User: The target is a permuted papain-like amidase of the YaeF/Yiix C92 family, from unclassified Bacteroidota.

Target sequence: MKQVLFLFMLMTIINNIVAKAQNSIVKIDSFKLQNGDLLFQDLDCGLFCDAIEEVTNGINGAKLSHVGIVLIINDSIFLIEAISKGVSITSFHDFINRSFDADGNPKVFVGRLKDEYQHLIPFAMKEAISIIGKPYDEDFDINNDAYYCSEIVYTAFFRANNNQVFFELQPMTYISPNTGKTYEIWTDYFKKLKIPIPEGKPGINPGGISRSCYLNIYYPYGKPLGLKK

Starting nanobody, numbered sequentially: QVQLQESGGGLVQPGGSLRLSCAASGSIFSFSAMGWYRQTPGNQRELVATINRRGGTKYADSLKGRFTISRENAENTVYLQMNSLKPEDTAIYYCKYRIMYPNLRVEDYWGQGTQVTVSS

Computed backbone of the complex, before any changes:
Amino acid sequence: MKQVLFLFMLMTIINNIVAKAQNSIVKIDSFKLQNGDLLFQDLDCGLFCDAIEEVTNGINGAKLSHVGIVLIINDSIFLIEAISKGVSITSFHDFINRSFDADGNPKVFVGRLKDEYQHLIPFAMKEAISIIGKPYDEDFDINNDAYYCSEIVYTAFFRANNNQVFFELQPMTYISPNTGKTYEIWTDYFKKLKIPIPEGKPGINPGGISRSCYLNIYYPYGKPLGLKK
Amino acid sequence: QVQLQESGGGLVQPGGSLRLSCAASGSIFSFSAMGWYRQTPGNQRELVATINRRGGTKYADSLKGRFTISRENAENTVYLQMNSLKPEDTAIYYCKYRIMYPNLRVEDYWGQGTQVTVSS
Repeated sequence: MKQVLFLFMLMTIINNIVAKAQNSIVKIDSFKLQNGDLLFQDLDCGLFCDAIEEVTNGINGAKLSHVGIVLIINDSIFLIEAISKGVSITSFHDFINRSFDADGNPKVFVGRLKDEYQHLIPFAMKEAISIIGKPYDEDFDINNDAYYCSEIVYTAFFRANNNQVFFELQPMTYISPNTGKTYEIWTDYFKKLKIPIPEGKPGINPGGISRSCYLNIYYPYGKPLGLKK
Repeated sequence: QVQLQESGGGLVQPGGSLRLSCAASGSIFSFSAMGWYRQTPGNQRELVATINRRGGTKYADSLKGRFTISRENAENTVYLQMNSLKPEDTAIYYCKYRIMYPNLRVEDYWGQGTQVTVSS
């Protein structure tokens, strides 16, 4: 009964997402996405995104502030991602239309597991689906039952890999490399949460994941800022 | 807490030009985008143009080539240059200021609106 109710609720959510996708047009080339593909995104979300991007370079210098996992249902493309309402399923159209490069193309590129690791994908997708509905991790704490964008990716593949690290954690920093001081936007953020800034605590961000040796990178859309050859 | 001061509206002849201005002030300095929307009586606000902190722009398809959005970083001010104005451009033009958080929560702040009237 609970499993049937959960599946019905999930199908209702997916149907609403598909209906939204049909109301807008996104120019997409012939690149075929697969389950478990990672969409790395440059959100242009102002000072918060600037701070995230400045402390960790993405592959080839890309400025990345967000990531989602591709979920394909009946040939429709969705993203599992962590947003303000929690771990959610978002239509491809709504995900990719958040920010654009100078040519008007979405600032998104694709990370795909190399062939020797693709056996993890069915297990990682099961794990990522299992956390849909969990709250957003405002504390950026890898050890709670809440998730930020890159934490979904970390957790899904950790669990899929027999609870062994796949994408590595790093000590996180909220200090500007240019000034040597904590970004004011982060000081205000953690003050409002009434917790100390978790400087040096383990975490993971989109830039770090994009540099993983386990991924092939494809550029079928536009280009995040900073991307070099 | 964000306050928006709009100016530059008014009455203009068809084919004429106007330059709208929107200056943002307040305790929040983390905008992700600013832009212009317009509204005619009985209709929803519709996008005119947006600009982000890095200078990236987006325009309504119907306005290509006639309207240009730009900004002045030092003043948190955005401008809308409107050329070749037509009677159908008559509307109240609203400035919008968007704050986006890392979790994609958005907070939108709106100006009071400035009337643009293109005479018949």

Reply: All structures and binding outcomes here are computed predictions, not laboratory measurements.

User: What does p.Asn103Ile + p.Leu104Gln do in the nanobody's CDR3?

Reply: It is predicted to be severely damaging, so the start remains the running best. Originally, Asn103 makes a backbone hydrogen bond with target Ser84, and Leu104 rests against target Leu43, His66, Ile83 and Arg98. The variant cannot be placed reliably. Polar glutamine may suit that partly greasy pocket poorly, though neither change is isolated.

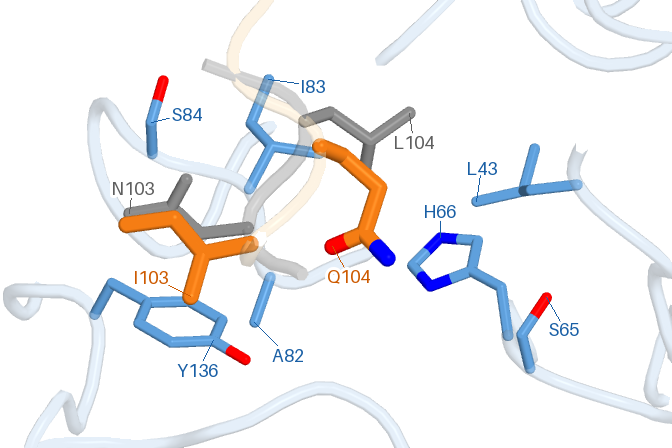
Changes p.Asn103Ile + p.Leu104Gln near target Leu43, His66, Ile83 and Ser84, with old side chains gray, new ones orange and target residues blue. Only one of the repeated predictions is pictured each time, with dashes for its possible hydrogen bonds; a bond that most other predictions lack is treated as absent in the text.

User: And p.Ser32Thr + p.Arg54Tyr + p.Pro102His?

Reply: Predicted binding is about the same, and the start stays. In CDR1, Thr32 keeps serine's contact with target Cys45. In CDR2, Tyr54 trades arginine's salt bridges for packing on target Asp44. In CDR3, His102 retains target Phe48 and Ile52 and adds Phe140, Trp186 and Tyr189. Gains and losses may cancel.

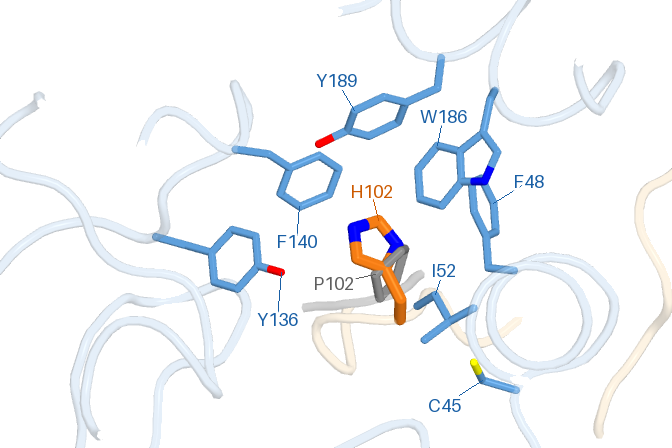
Change p.Pro102His with target Phe48, Ile52, Phe140, Trp186 and Tyr189.

User: How about p.Ser30Arg + p.Ser32Arg + p.Arg54His?

Reply: The calculation disfavors it, and it is dropped. The serines lay against target Leu47 and Cys45, and Arg54 paired with target Asp42, Asp44, Asp50 and Glu53. No dependable pose emerges, so crowding by the new arginines is only a guess.

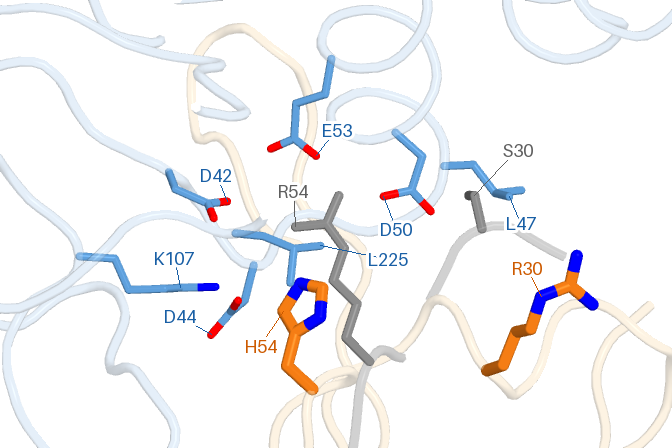
Changes p.Ser30Arg + p.Arg54His with target Asp42, Asp44, Leu47, Asp50 and Glu53.

User: What about p.Arg54Ser alone?

Reply: It is predicted to improve binding and becomes the running best. Despite its salt bridges, arginine sat near the target's positively charged Lys107. Serine hydrogen-bonds to that lysine instead, suggesting that a small, neutral group suits this mix of charges.

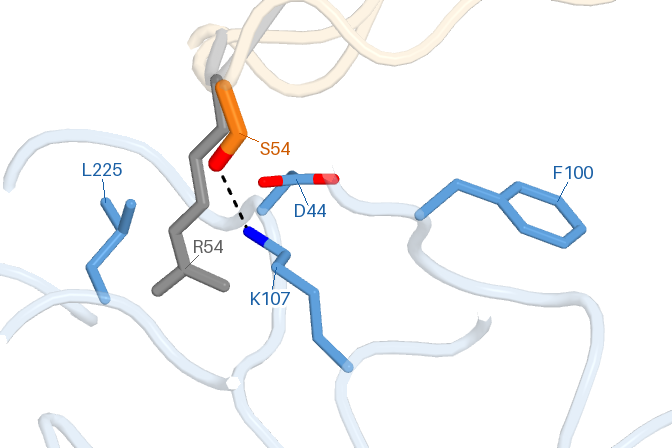
Change p.Arg54Ser near target Asp44 and Lys107, with the old binder overlaid on the new pose.

User: Building on that, p.Ser32His?

Reply: This variant is predicted to bind worse and is set aside. In the running best, Ser32 hydrogen-bonds to the backbone of target Asp44. Histidine bonds to the backbone of target Leu43 and Arg98 instead, apparently a poor exchange.

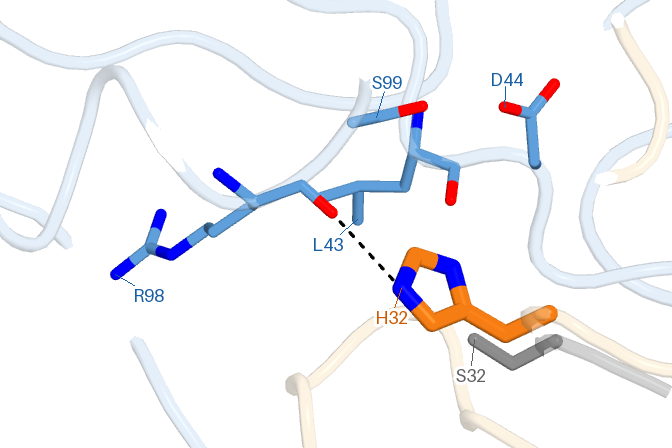
Change p.Ser32His with target Leu43, Asp44 and Arg98.

User: And p.Ser32Tyr?

Reply: It is computed to be unfavorable, so Ser32 stays. Tyrosine loses the bond to target Asp44 and only grazes Gly46. Nanobody Arg53 gains a salt bridge to target Glu53, but nanobody Phe29 leaves target Ile185. A ring here probably forces the loops to resettle.

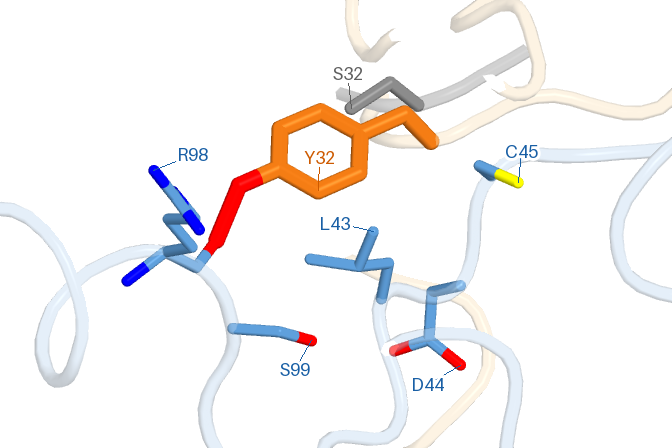
Change p.Ser32Tyr with target Leu43, Asp44 and Cys45.

User: What happens with p.Phe29Leu + p.Phe31Leu + p.Ser54Gln?

Reply: The combination is predicted to impair binding and is not kept. In CDR1, Phe29 and Phe31 made backbone hydrogen bonds with target Leu47 and Gly46, respectively, while neither leucine holds a lasting contact. Gln54 still bonds to target Lys107. The CDR1 losses may be responsible, but the changes are not separated.

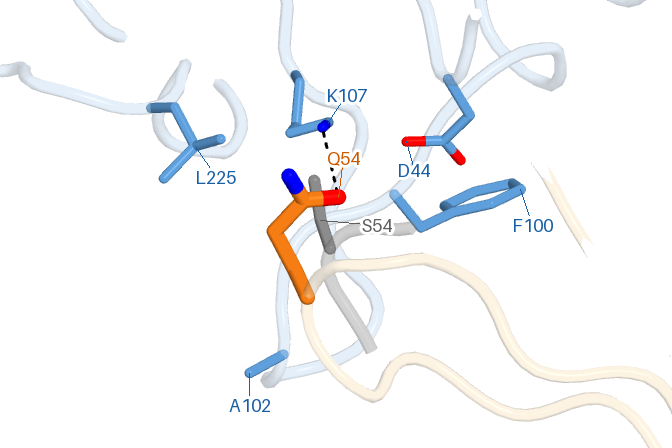
Change p.Ser54Gln with target Asp44, Lys107 and Leu225.

User: And p.Ser30Asn + p.Thr57Val + p.Pro102Ile?

Reply: The calculation favors this set, making it the running best. Asn30 settles against target Phe48, which serine only brushed. Val57 in CDR2 lightly meets target Phe100, Asp101 and Gly104, where threonine had no stable contact. Ile102 adds target Phe140 to Phe48 and Ile52, although nanobody Tyr101 leaves Phe48. Better hydrophobic packing is plausible, but no single change can take the credit.

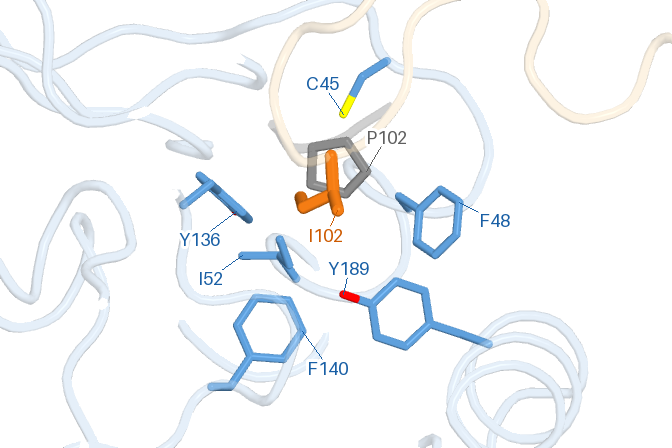
Change p.Pro102Ile with target Phe48, Ile52 and Phe140.

User: How does p.Asn52Asp + p.Ser54Asp fare in CDR2?

Reply: Predicted binding is worse, so both are discarded. Nanobody Asn52 and Ser54 each hydrogen-bonded to target Asp44. The aspartates form salt bridges with target Lys107 but sit close to Asp44, and Asp54 also approaches target Asp42 and Glu53. Repulsion likely outweighs the attraction.

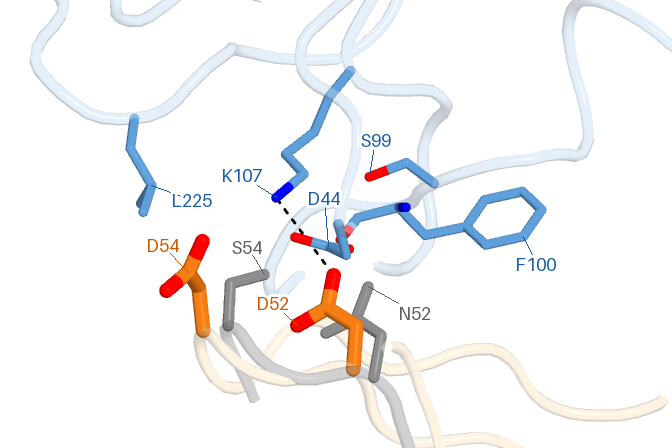
Changes p.Asn52Asp + p.Ser54Asp with target Asp44, Phe100 and Lys107.

User: What about p.Leu104Ile?

Reply: It is predicted to be tolerated, without displacing the running best. Like leucine, isoleucine fits against target Leu43, His66, Ile83 and Arg98, so the pocket seems to accept either branched hydrophobic shape.

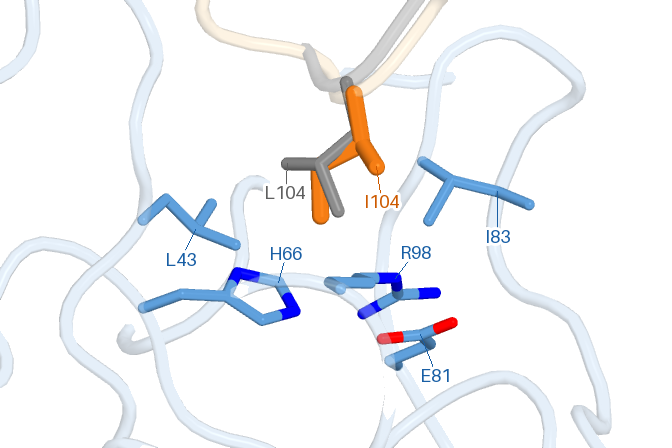
Change p.Leu104Ile with target Leu43, His66, Ile83 and Arg98.

User: And p.Met100Phe in CDR3?

Reply: The calculation disfavors it, and Met100 stays. The ring keeps methionine's contacts with target Leu43 and Cys45 and adds Arg98, but nanobody Asn30 comes away from target Phe48. Flexible methionine may fit with less disturbance.

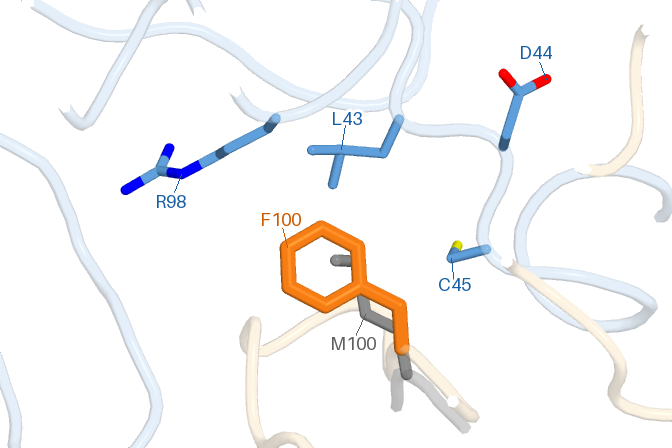
Change p.Met100Phe with target Leu43, Cys45 and Arg98.

User: What of p.Phe29Trp + p.Val57Trp + p.Asn103Tyr?

Reply: Together they are predicted to be damaging and are left behind. Trp29 loses an already faint contact with target Leu47. Trp57 gains hydrogen bonds to the backbone of target Asp101 and Ala102, and Tyr103 preserves asparagine's contacts with target Ser84 and Tyr136. Nanobody Ser54 leaves target Leu225, but the contacts do not clearly explain the result.

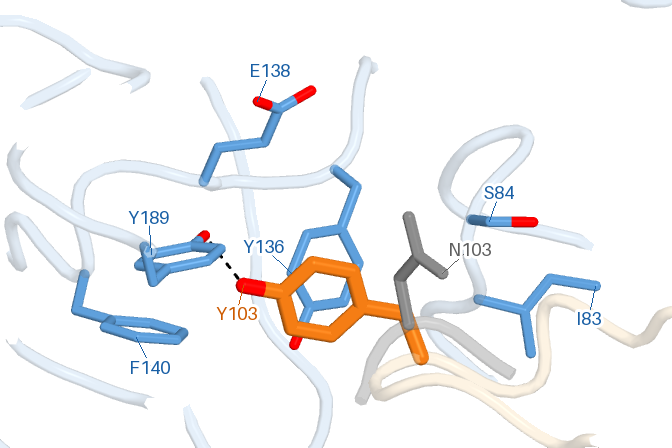
Change p.Asn103Tyr with target Ser84 and Tyr136.

User: Does p.Gly55Phe matter?

Reply: The calculation is indifferent to it, and Gly55 stays. Neither residue at this CDR2 position makes sustained contact with the target.

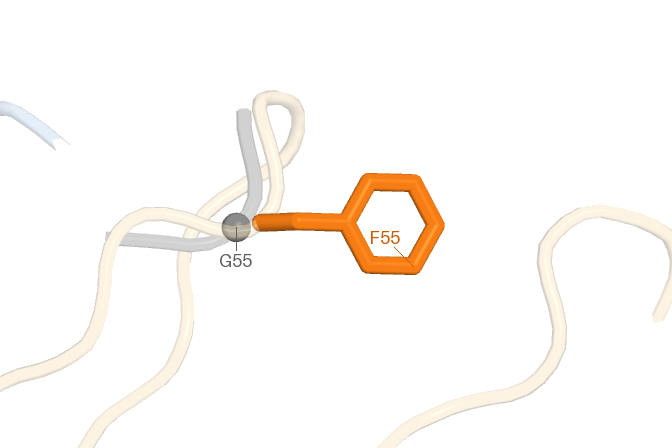
Change p.Gly55Phe, with no target residue near enough to draw.

User: And p.Phe31Tyr?

Reply: It is computed to be neutral and is not adopted. Phenylalanine now only skims target Asp44 and Gly46, and tyrosine skims just Gly46, so the added hydroxyl seems to offer little.

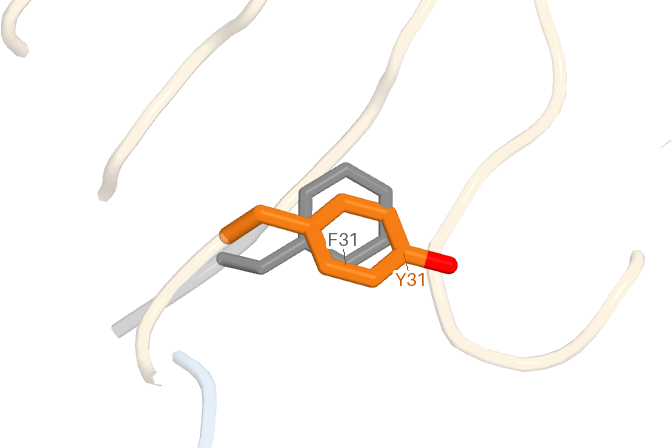
Change p.Phe31Tyr, with no target residue within drawing range.

User: How about p.Ser54Pro + p.Gly56Asp?

Reply: This pair is predicted to impair binding, so the running best holds. Proline touches target Asp44 but cannot reproduce serine's hydrogen bonds to Asp44 and Lys107. Asp56 rests on target Ala102, which glycine only brushed, while nanobody Lys58 leaves target Phe100. Lost bonds or an altered CDR2 turn could be responsible.

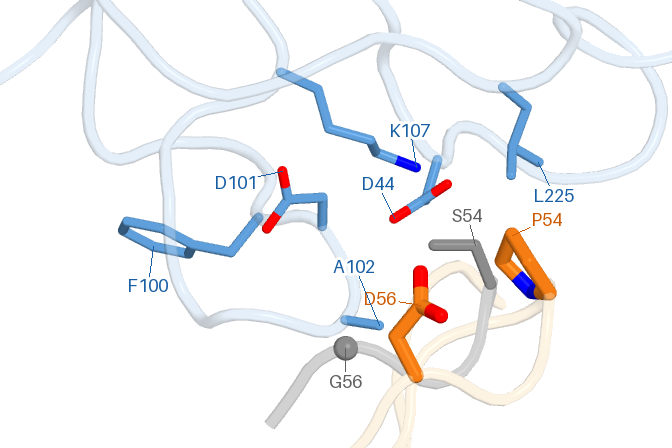
Changes p.Ser54Pro + p.Gly56Asp with target Asp44, Ala102 and Lys107.

User: And p.Ser32Arg + p.Ser54Thr + p.Leu104Gly?

Reply: The variant is predicted to bind far worse and is dropped. The serines both bonded to target Asp44, and Leu104 filled the pocket by target Ile83, but now no trustworthy pose is found. Glycine would leave that pocket empty and arginine may crowd position 32, though their shares are unknown.

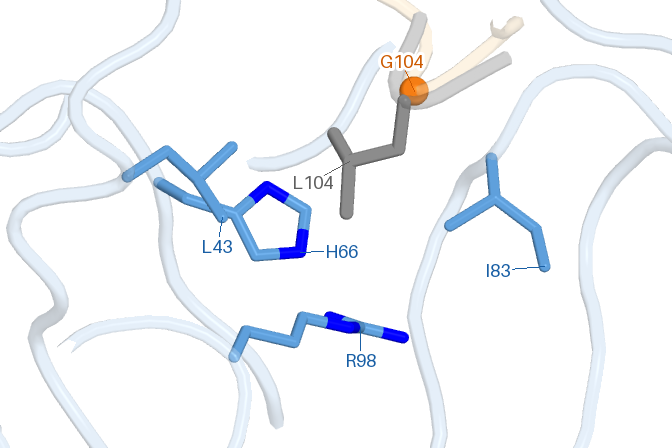
Change p.Leu104Gly with target Leu43, His66, Ile83 and Arg98.

User: What does p.Phe29Asn + p.Asn52Phe do?

Reply: It is predicted to be advantageous and becomes the running best. Asn29, like phenylalanine, hardly touches target Leu47. Phe52 gives up asparagine's hydrogen bonds to target Asp44 and Phe100, and lies against both of them and Ser99. The backbone of nanobody Ser54 also gains a bond to Asp44. Aromatic packing may explain the gain, although neither change is tried alone.

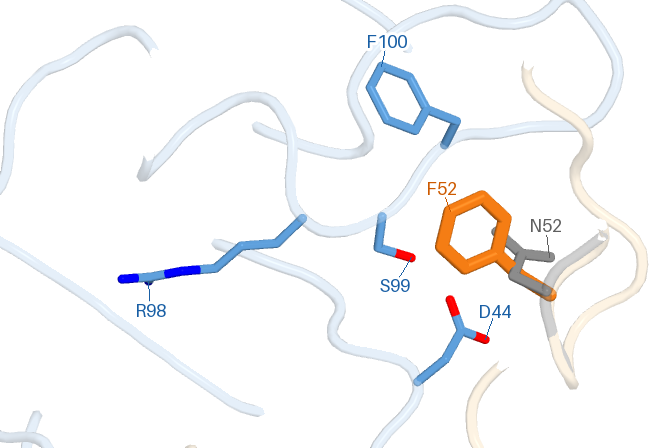
Change p.Asn52Phe with target Asp44, Ser99 and Phe100.

User: Which design is best overall?

Reply: That last variant, carrying p.Phe29Asn + p.Ser30Asn + p.Asn52Phe + p.Arg54Ser + p.Thr57Val + p.Pro102Ile. It is predicted to bind far better than the start, with moderate confidence in the modelled interface.

Final sequence: QVQLQESGGGLVQPGGSLRLSCAASGSINNFSAMGWYRQTPGNQRELVATIFRSGGVKYADSLKGRFTISRENAENTVYLQMNSLKPEDTAIYYCKYRIMYINLRVEDYWGQGTQVTVSS

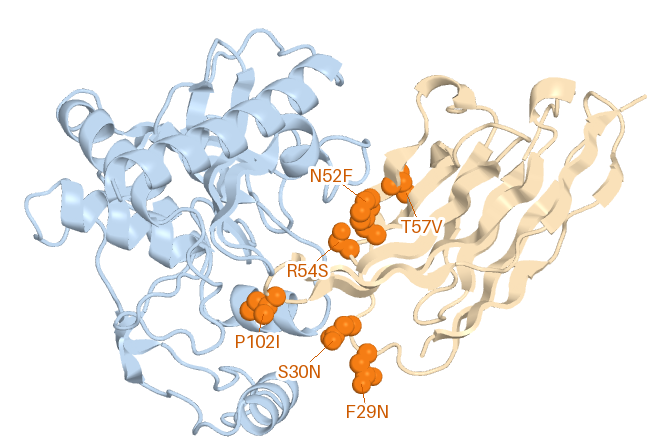
The whole final complex, with the target pale blue, the nanobody pale orange and side chains that differ from the start as orange spheres.

User: What does this target want from a binder?

Reply: The predictions favor a largely hydrophobic CDR3: methionine at 100 against target Leu43 and Cys45, isoleucine at 102 against target Phe48, Ile52 and Phe140, and leucine or isoleucine at 104 in the pocket by target Ile83. Position 103 contributes a backbone bond to target Ser84.

Around target Asp44, they favor small hydrogen-bonding residues, with serine at 32 and at 54, where it also reaches target Lys107. Phenylalanine at 52, asparagine at 29 and 30 and valine at 57 belong to favored combinations, though like Ile102 their individual value is unresolved.

The predictions argue against bulky side chains at 32 and phenylalanine at 100. From combined changes only, they also discourage aspartates at 52 and 54, proline at 54, and glutamine or glycine at 104.